# Substitutions in a helical minibinder against a Chlamydiota 5-formyltetrahydrofolate cyclo-ligase

The target is 5-formyltetrahydrofolate cyclo-ligase, an enzyme of folate metabolism, from Chlamydiota. The sequence used here may cover just one domain of the protein.

Target sequence: MTYTKNKIRKEFIKIRNEIPFTRRAIAEKKAFKKIYSLNFSKILSFAPKTKEINIWNLNKKLAFENKLYLPKTVANELQIYEITDLDTQLIKGKFNILEPDPSKCKKADSIDISCVLVPAIVFDKNNNRLGYGRGFYDRFLKDLTCPILGIGFLEQLSKNMLPIEKHDIKLNHLLLF

Starting binder, 74 residues: MNEELELHELMFQEAQDSVDDEKDKKEQKKSFDKIIKEVEKEITPSMSDDEIDDIIMDKLKKDPTLEELYNSLG

Predicted structure:
Amino acid sequence: MTYTKNKIRKEFIKIRNEIPFTRRAIAEKKAFKKIYSLNFSKILSFAPKTKEINIWNLNKKLAFENKLYLPKTVANELQIYEITDLDTQLIKGKFNILEPDPSKCKKADSIDISCVLVPAIVFDKNNNRLGYGRGFYDRFLKDLTCPILGIGFLEQLSKNMLPIEKHDIKLNHLLLF
Amino acid sequence: MNEELELHELMFQEAQDSVDDEKDKKEQKKSFDKIIKEVEKEITPSMSDDEIDDIIMDKLKKDPTLEELYNSLG
Repeated sequence: MTYTKNKIRKEFIKIRNEIPFTRRAIAEKKAFKKIYSLNFSKILSFAPKTKEINIWNLNKKLAFENKLYLPKTVANELQIYEITDLDTQLIKGKFNILEPDPSKCKKADSIDISCVLVPAIVFDKNNNRLGYGRGFYDRFLKDLTCPILGIGFLEQLSKNMLPIEKHDIKLNHLLLF
Repeated sequence: MNEELELHELMFQEAQDSVDDEKDKKEQKKSFDKIIKEVEKEITPSMSDDEIDDIIMDKLKKDPTLEELYNSLG
């Protein structure tokens, strides 16, 4: 099934990358409104990459309200950090990629998280996802009991069921915009 | 081009889009292109896609310029 997964990844990376700017802007406003309205108290969000759905405005609001947590990859695993100020507690890593600065923010325990927002390349109607194949989220999420929400664009929904393996994490809900 | 190589080129481009420094982009591209050429020489028609992906990933993980870049994709 690796051939099938990689063929699907390639297809949906191209689909996502081709979403027009105006469509993205509409979707990103809807995502902010919808996710914020769910009113979770401690949200593990993500730092969106250039082509991922841009939730930085949501992240800023959540940080101001002391609700934001962001991940940092360390030695092939995810660590999570409480973020209250995006301007002072993030650092550009070696490649100018924003991540928590451990010297300026607290490392958190996963038990403190009330909701996780997870990006992907593609989702299906059975709440499965495909990421880049690194397994970071799958390993981190396997022991969590809180709601896990897939976040993306409507265009990232596959019409076909994704090939899944035992270690692949199934999401609780999809919020696609 | 081989499907696994195409996928890794798309992933490389996405990771590079996050990089601001043009020196870093050029260094990363040089390293990535070297790895692609090495893989092209090593693959055979009898190899499965899994075997090819393993070769690519092994080379990326060993490259100090690229390892952190690929980890940034999550």

The site on the target is rich in lysine and arginine. It takes in a helix near the N terminus, from Lys5 to Asn17, and a loop from Lys92 to Ile97. It also includes Lys49 to Lys51, Thr73, Asn76 and the stretch around Tyr132, Arg134 and Phe136.

The structures are all computed, and every effect on binding is judged from a model's assessment of the interface, with nothing measured. Each variant is compared with its parent, the best design up to that point.

## M57F

Replacing Met57 in the binder's third helix with phenylalanine makes predicted binding much stronger. The starting design cannot be placed reliably on the target, whereas this variant settles with Phe57 against the target's Arg134.

An aromatic ring offers a flat, rigid surface that suits an arginine side chain, and it may steady the interface better than flexible methionine. Without a trustworthy starting pose to compare, that remains an inference. M57F is carried forward.

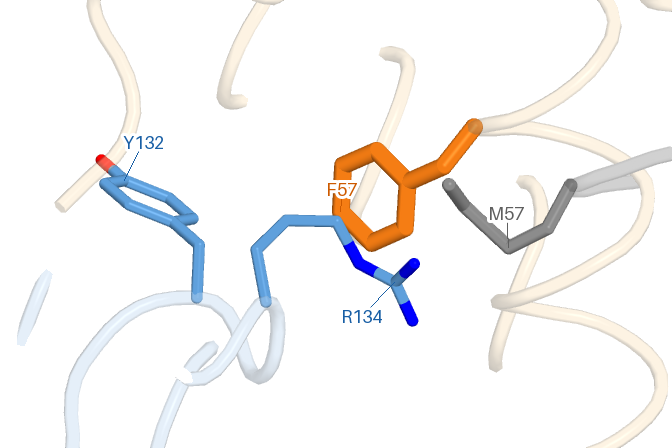
M57F with the target's Tyr132 and Arg134, showing the old side chain in gray, the new one in orange and target residues in blue. Throughout, dashed lines are the polar contacts of just the one model drawn; the description keeps to bonds found in a majority of the models.

## E68D

Shortening Glu68 in the binder's fourth helix to aspartate weakens predicted binding. In the parent, the glutamate hydrogen-bonds to the backbone of the target's Gly93, Lys94, Phe95 and Ile97. Aspartate still rests against Gly93 and Phe95, but keeps only the hydrogen bond to Phe95.

The binder's Asp24 also loses its salt bridge to the target's Lys94, although binder Glu4 gains a contact with target Asn6. Since the charge is unchanged, the likely problem is reach: the shorter side chain cannot engage the whole loop.

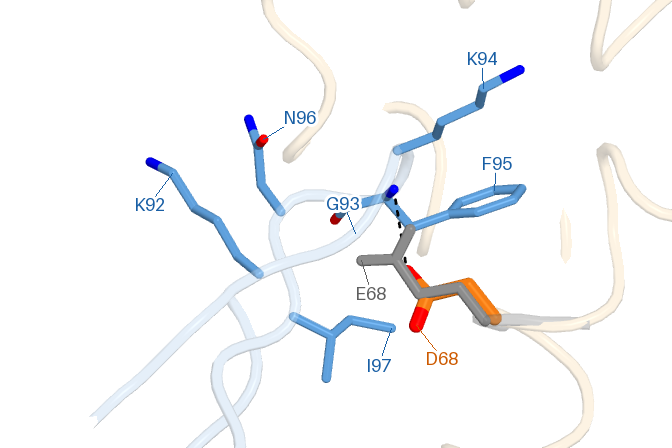
E68D beside the target loop from Lys92 to Ile97.

## E27L

With leucine in place of Glu27 in the binder's second helix, predicted binding is about the same. The glutamate only grazes the target's Lys94, and the leucine finds no lasting partner. An acid near a lysine can look useful, but this one appears to contribute little. The parent stays as it is.

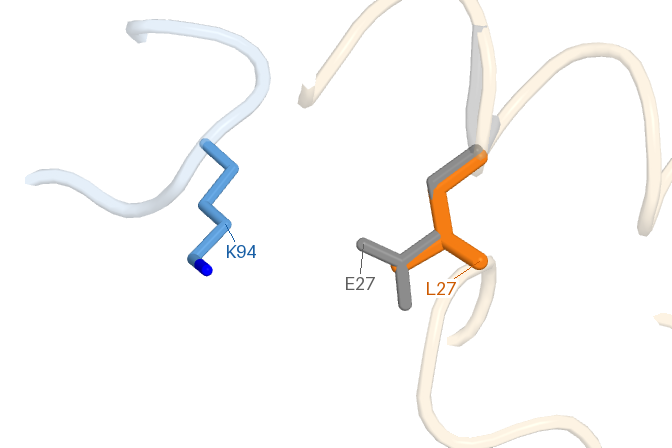
E27L with the target's Lys94.

## Y70W

Tryptophan in place of Tyr70, in the binder's fourth helix, gives weaker predicted binding. Tyrosine hydrogen-bonds to the target's Asn76 and lies against Asn76, Arg134 and Phe136. Tryptophan still touches Asn76 but loses the rest, while elsewhere the binder's Glu4 picks up the target's Asn6.

The larger ring system probably cannot take up the same position. This spot seems to suit tyrosine's combination of a single ring and a polar tip.

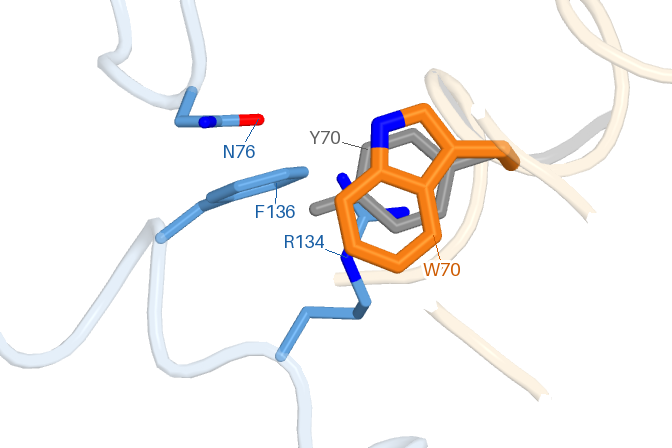
Y70W with the target's Asn76, Arg134 and Phe136.

## E14A

Cutting Glu14 in the binder's first helix back to alanine makes predicted binding much weaker. The glutamate forms a salt bridge with the target's Arg16 and leans on Lys51. With alanine, the binder as a whole no longer has a dependable placement.

Alanine is comfortable in a helix, so the more plausible cause is the missing carboxylate in this basic part of the site.

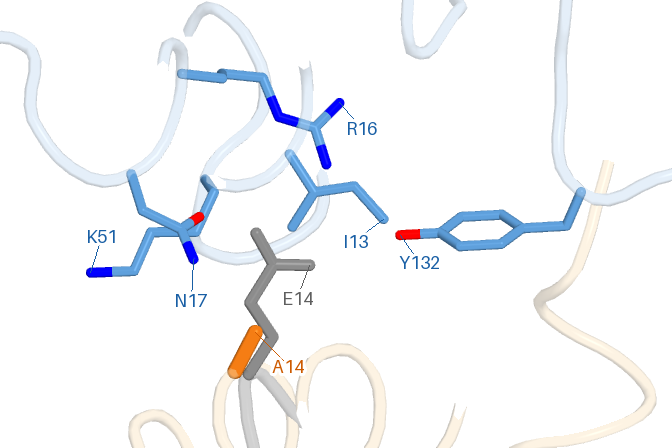
E14A among the target's Ile13, Arg16, Asn17, Lys51 and Tyr132.

## E68D+G74F

This variant pairs aspartate at binder position 68 with phenylalanine in place of the C-terminal Gly74, and predicted binding is much weaker. Asp68 again gives up most of the hydrogen bonds to the target loop, this time keeping the one to the backbone of Lys94. Where Gly74 only brushes the target's Arg129, Phe136 and Tyr137, Phe74 presses against Thr73, Arg134 and Phe136.

Other contacts disappear: the salt bridge from binder Glu3 to target Lys10, and the packing of binder Leu10 and Asp24 against target Lys14 and Lys94, respectively. The pair fares worse than E68D alone, which suggests that the bulky terminus adds a cost in this background, perhaps by shifting the binder.

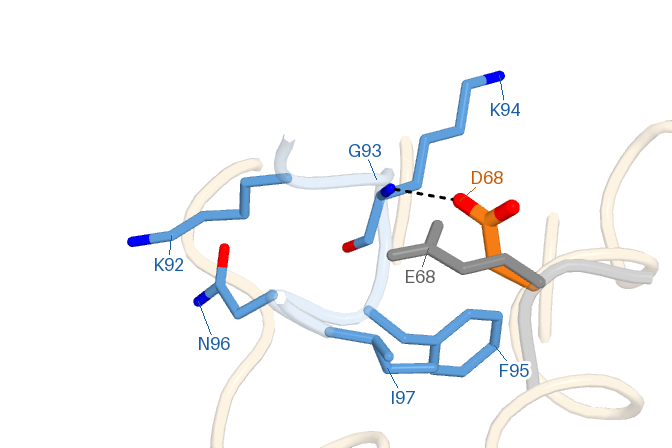
The E68D substitution of this pair, with target residues Lys92 to Ile97.

## N71S

Predicted binding weakens when Asn71 in the binder's fourth helix becomes serine. The hydrogen bond from this residue's backbone to the target's Thr73 survives, but its packing against Thr73 is lost. Serine is probably too short to cover the surface that asparagine reaches.

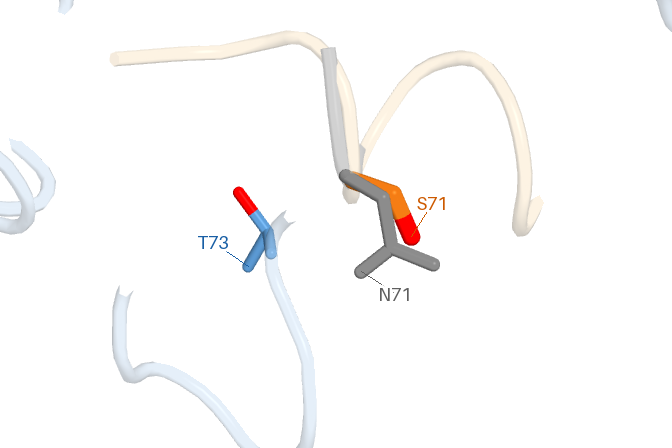
N71S next to the target's Thr73.

## Q28K+D53E

Lysine for Gln28 in the binder's second helix, together with glutamate for Asp53 in the third, leaves predicted binding weaker. Like the glutamine, Lys28 hydrogen-bonds to the backbone of the target's Lys94 and touches Phe95, and it now lies against Lys94 as well. Position 53 stays marginal, skimming the target's Asn6 before and Arg9, Tyr132 and Gly133 after.

The backbone of binder Pro64 gains a hydrogen bond to target Lys94, but binder Asp24 loses both its packing and its salt bridge there, and binder Leu10 leaves target Ile13. A new positive charge beside Lys94 may disturb its pairing with Asp24, although this variant cannot separate the two substitutions.

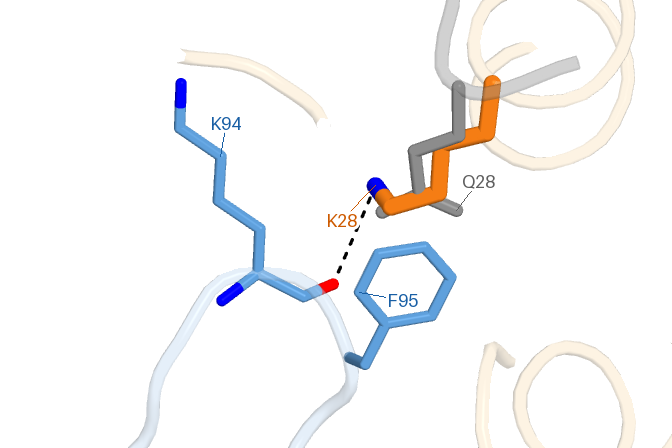
Q28K with the target's Lys94 and Phe95.

## S72E

Changing Ser72 in the binder's fourth helix to glutamate results in weaker predicted binding. The serine touches the target's Ile97, and its backbone hydrogen-bonds to the target's Lys49. Glutamate keeps the Ile97 contact and adds packing and a salt bridge with Lys49, but the backbone hydrogen bond goes.

A salt bridge between two flexible side chains may not repay the cost of ordering them and stripping away their water, particularly when it displaces an existing bond.

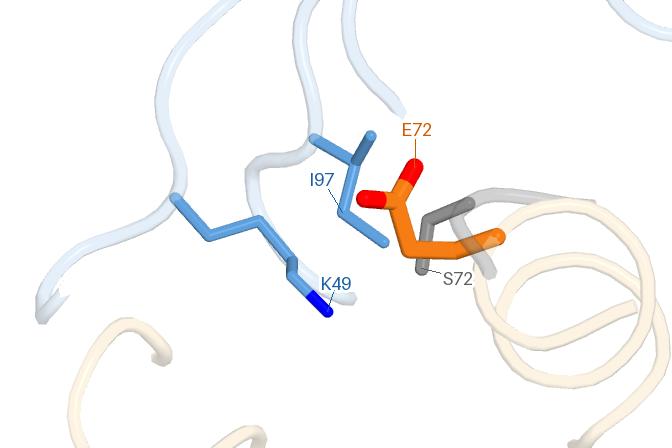
S72E with the target's Lys49 and Ile97.

## E68I

With isoleucine replacing the binder's Glu68, predicted binding is far weaker. The complex no longer has a reliable arrangement, so there are no new contacts to read. An isoleucine side chain cannot make any of the glutamate's hydrogen bonds to the backbone of the target loop. Taken with E68D, this suggests that the position needs both a hydrogen-bonding tip and the length to deliver it.

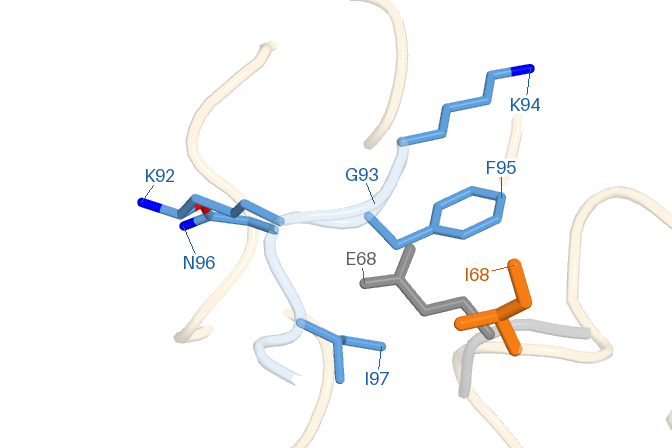
E68I with the target's Lys92 to Ile97 loop.

## E14D

Swapping the binder's Glu14 for aspartate leaves predicted binding essentially unchanged. Asp14 keeps the salt bridge to the target's Arg16 and trades the contact with Lys51 for a hydrogen bond to Asn17. Meanwhile, the binder's Asp17 forms a salt bridge with that same lysine.

Set beside E14A, this implies that position 14 needs an acid but, unlike position 68, tolerates either length. The parent retains Glu14.

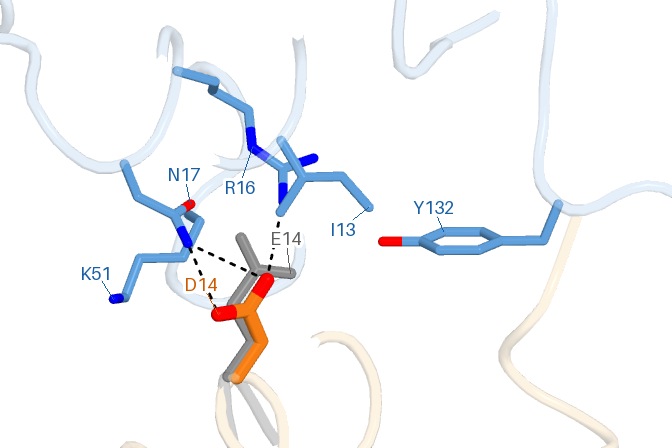
E14D among the target's Ile13, Arg16, Asn17, Lys51 and Tyr132.

## D20T+D49E

Threonine for Asp20 in a binder loop, combined with glutamate for Asp49 in the third helix, strengthens predicted binding. Position 20 makes only glancing contact with the target's Asn96 either way. Asp49 rests on the target's Thr2, whereas Glu49 hydrogen-bonds to the target's Thr4 and the backbone of Asn6, and also packs against Asn6. The contact between binder Leu10 and target Ile13 is lost.

Exposed backbone amides at the start of a helix are good partners for a carboxylate, and the longer side chain appears to reach such a spot on the target. That is a plausible explanation, but neither substitution is tested alone. Both join M57F in the new parent.

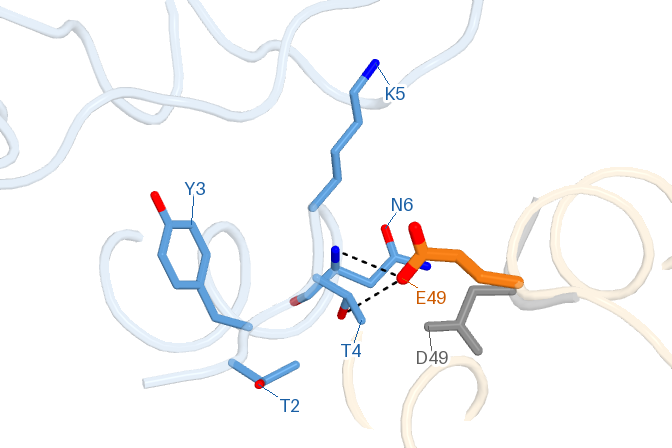
D49E with target residues Thr2 to Asn6.

## Q28R

Arginine at the binder's Gln28 makes predicted binding much weaker. It preserves the hydrogen bond to the backbone of the target's Lys94 and the contact with Phe95, and both it and binder Glu68 now press on Lys94. However, binder Asp24 comes away from Lys94, and binder Leu66 from Phe95.

Both variants with a basic residue at position 28 thus loosen Asp24. A long, positive side chain probably crowds or repels the target's lysine, where neutral glutamine fits easily.

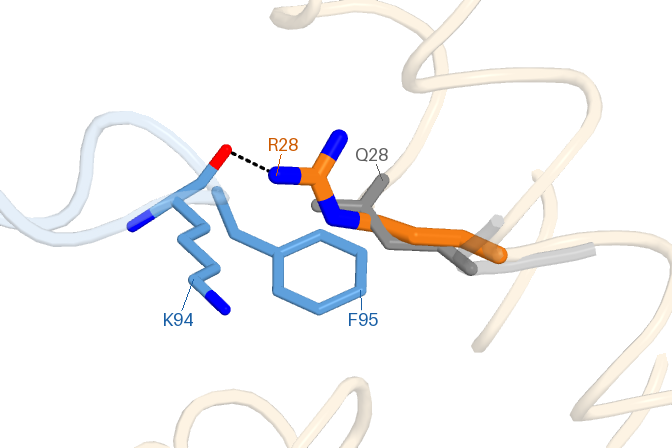
Q28R with the target's Lys94 and Phe95.

## E49D+D50H

Returning binder position 49 to aspartate while changing its neighbor Asp50 to histidine makes no appreciable difference to predicted binding. Asp49 loses the glutamate's hydrogen bonds and scarcely reaches the target's Thr4. At position 50, an acid uncomfortably close to the target's Glu165 gives way to a histidine that hydrogen-bonds to it.

A loss and a gain may be cancelling, or both may be small. The parent keeps Glu49 and Asp50.

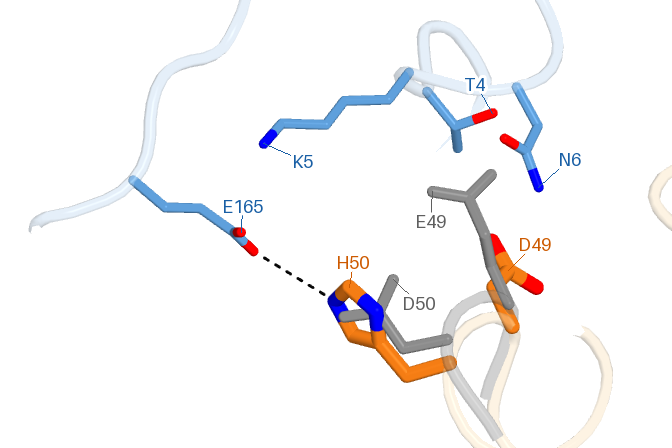
E49D+D50H with the target's Thr4, Lys5, Asn6 and Glu165.

## E27V+L69T

Predicted binding is much weaker with valine for Glu27 in the binder's second helix and threonine for Leu69 in the fourth. Val27 lacks even the glutamate's faint contact with the target's Lys94, while Thr69 still touches the target's Phe95, as leucine does.

Around them, binder Phe12 leaves Phe95, binder Asp24 leaves Lys94, and binder Gln28 loses its hydrogen bond to the Lys94 backbone. New packing of binder Glu49 on target Thr4 and binder Glu68 on target Lys94 does not make up for it.

Because E27L is tolerated, suspicion falls on L69T, which puts a smaller, polar residue into the hydrophobic cluster around Phe95. Still, valine and threonine are both beta-branched and less suited to helices, so either could contribute.

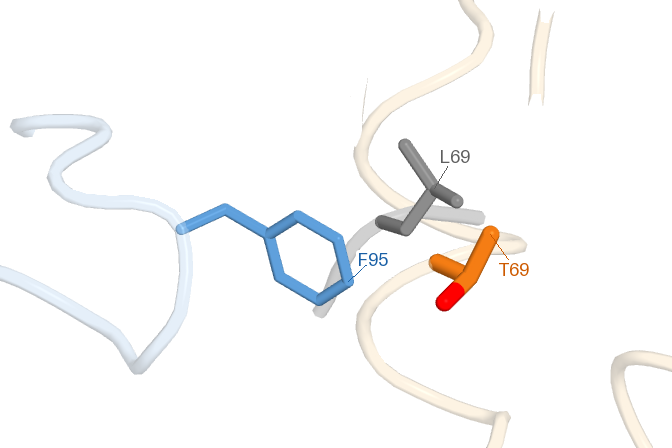
L69T beside the target's Phe95.

## E4T

Replacing Glu4 in the binder's first helix with threonine gives stronger predicted binding. The glutamate hardly meets the target's Asn6, whereas the threonine hydrogen-bonds to it. The binder's Glu49 also gains packing against the target's own Thr4. A short side chain with a hydroxyl seems a better match for this nearby amide than a long, mobile acid, and the substitution is kept.

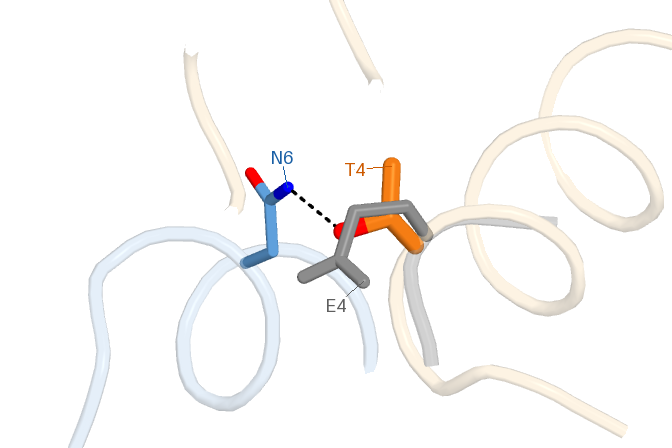
E4T with the target's Asn6.

## M57F+D20T+D49E+E4T

The best design of the series carries these four substitutions. Its interface is modelled with confidence, and its predicted binding is much stronger than that of the start.

Final sequence: MNETLELHELMFQEAQDSVTDEKDKKEQKKSFDKIIKEVEKEITPSMSEDEIDDIIFDKLKKDPTLEELYNSLG

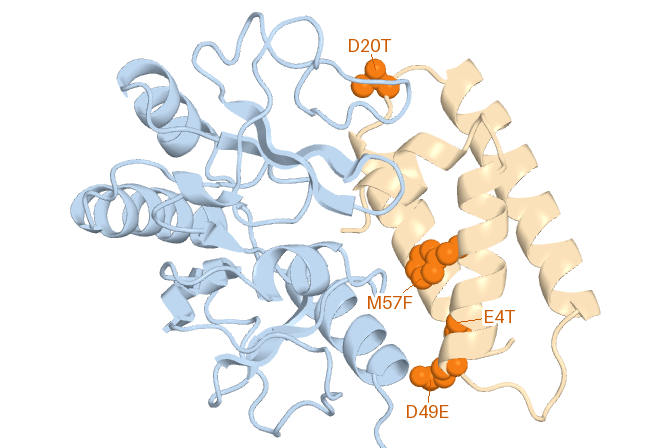
The whole final complex, with the target in pale blue, the binder in pale orange and the side chains that differ from the start as orange spheres.

## What this target wants from a binder

The predictions favor a binder that holds the target's Lys92 to Ile97 loop in two ways. A glutamate at binder position 68 and a neutral glutamine at 28 hydrogen-bond to its backbone, while the binder's Phe12, Ala15, Val19, Leu66 and Leu69 surround the target's Phe95. Near the target's Arg134, the preferred binder residues are aromatic: phenylalanine at 57, which brings the largest predicted gain, and tyrosine at 70. Asparagine at 71 and serine at 72 each do better than the one alternative tried.

Along the target's N-terminal helix, the models favor an acid of either length at binder position 14 to meet target Arg16, and threonine at 4 to meet target Asn6. Glutamate at binder position 49 looks useful too, though its benefit is seen only together with Thr20. Binder position 27 contributes little directly and accepts leucine.

The predictions argue against shortening the binder's Glu68 or making it hydrophobic, removing the acid at 14, putting a positive charge at 28, or enlarging Tyr70 to tryptophan. On the less direct evidence of paired substitutions, they also disfavor threonine at 69 and a bulky residue at 74. An added contact, even a salt bridge on this basic surface, has to be weighed against the contacts it displaces.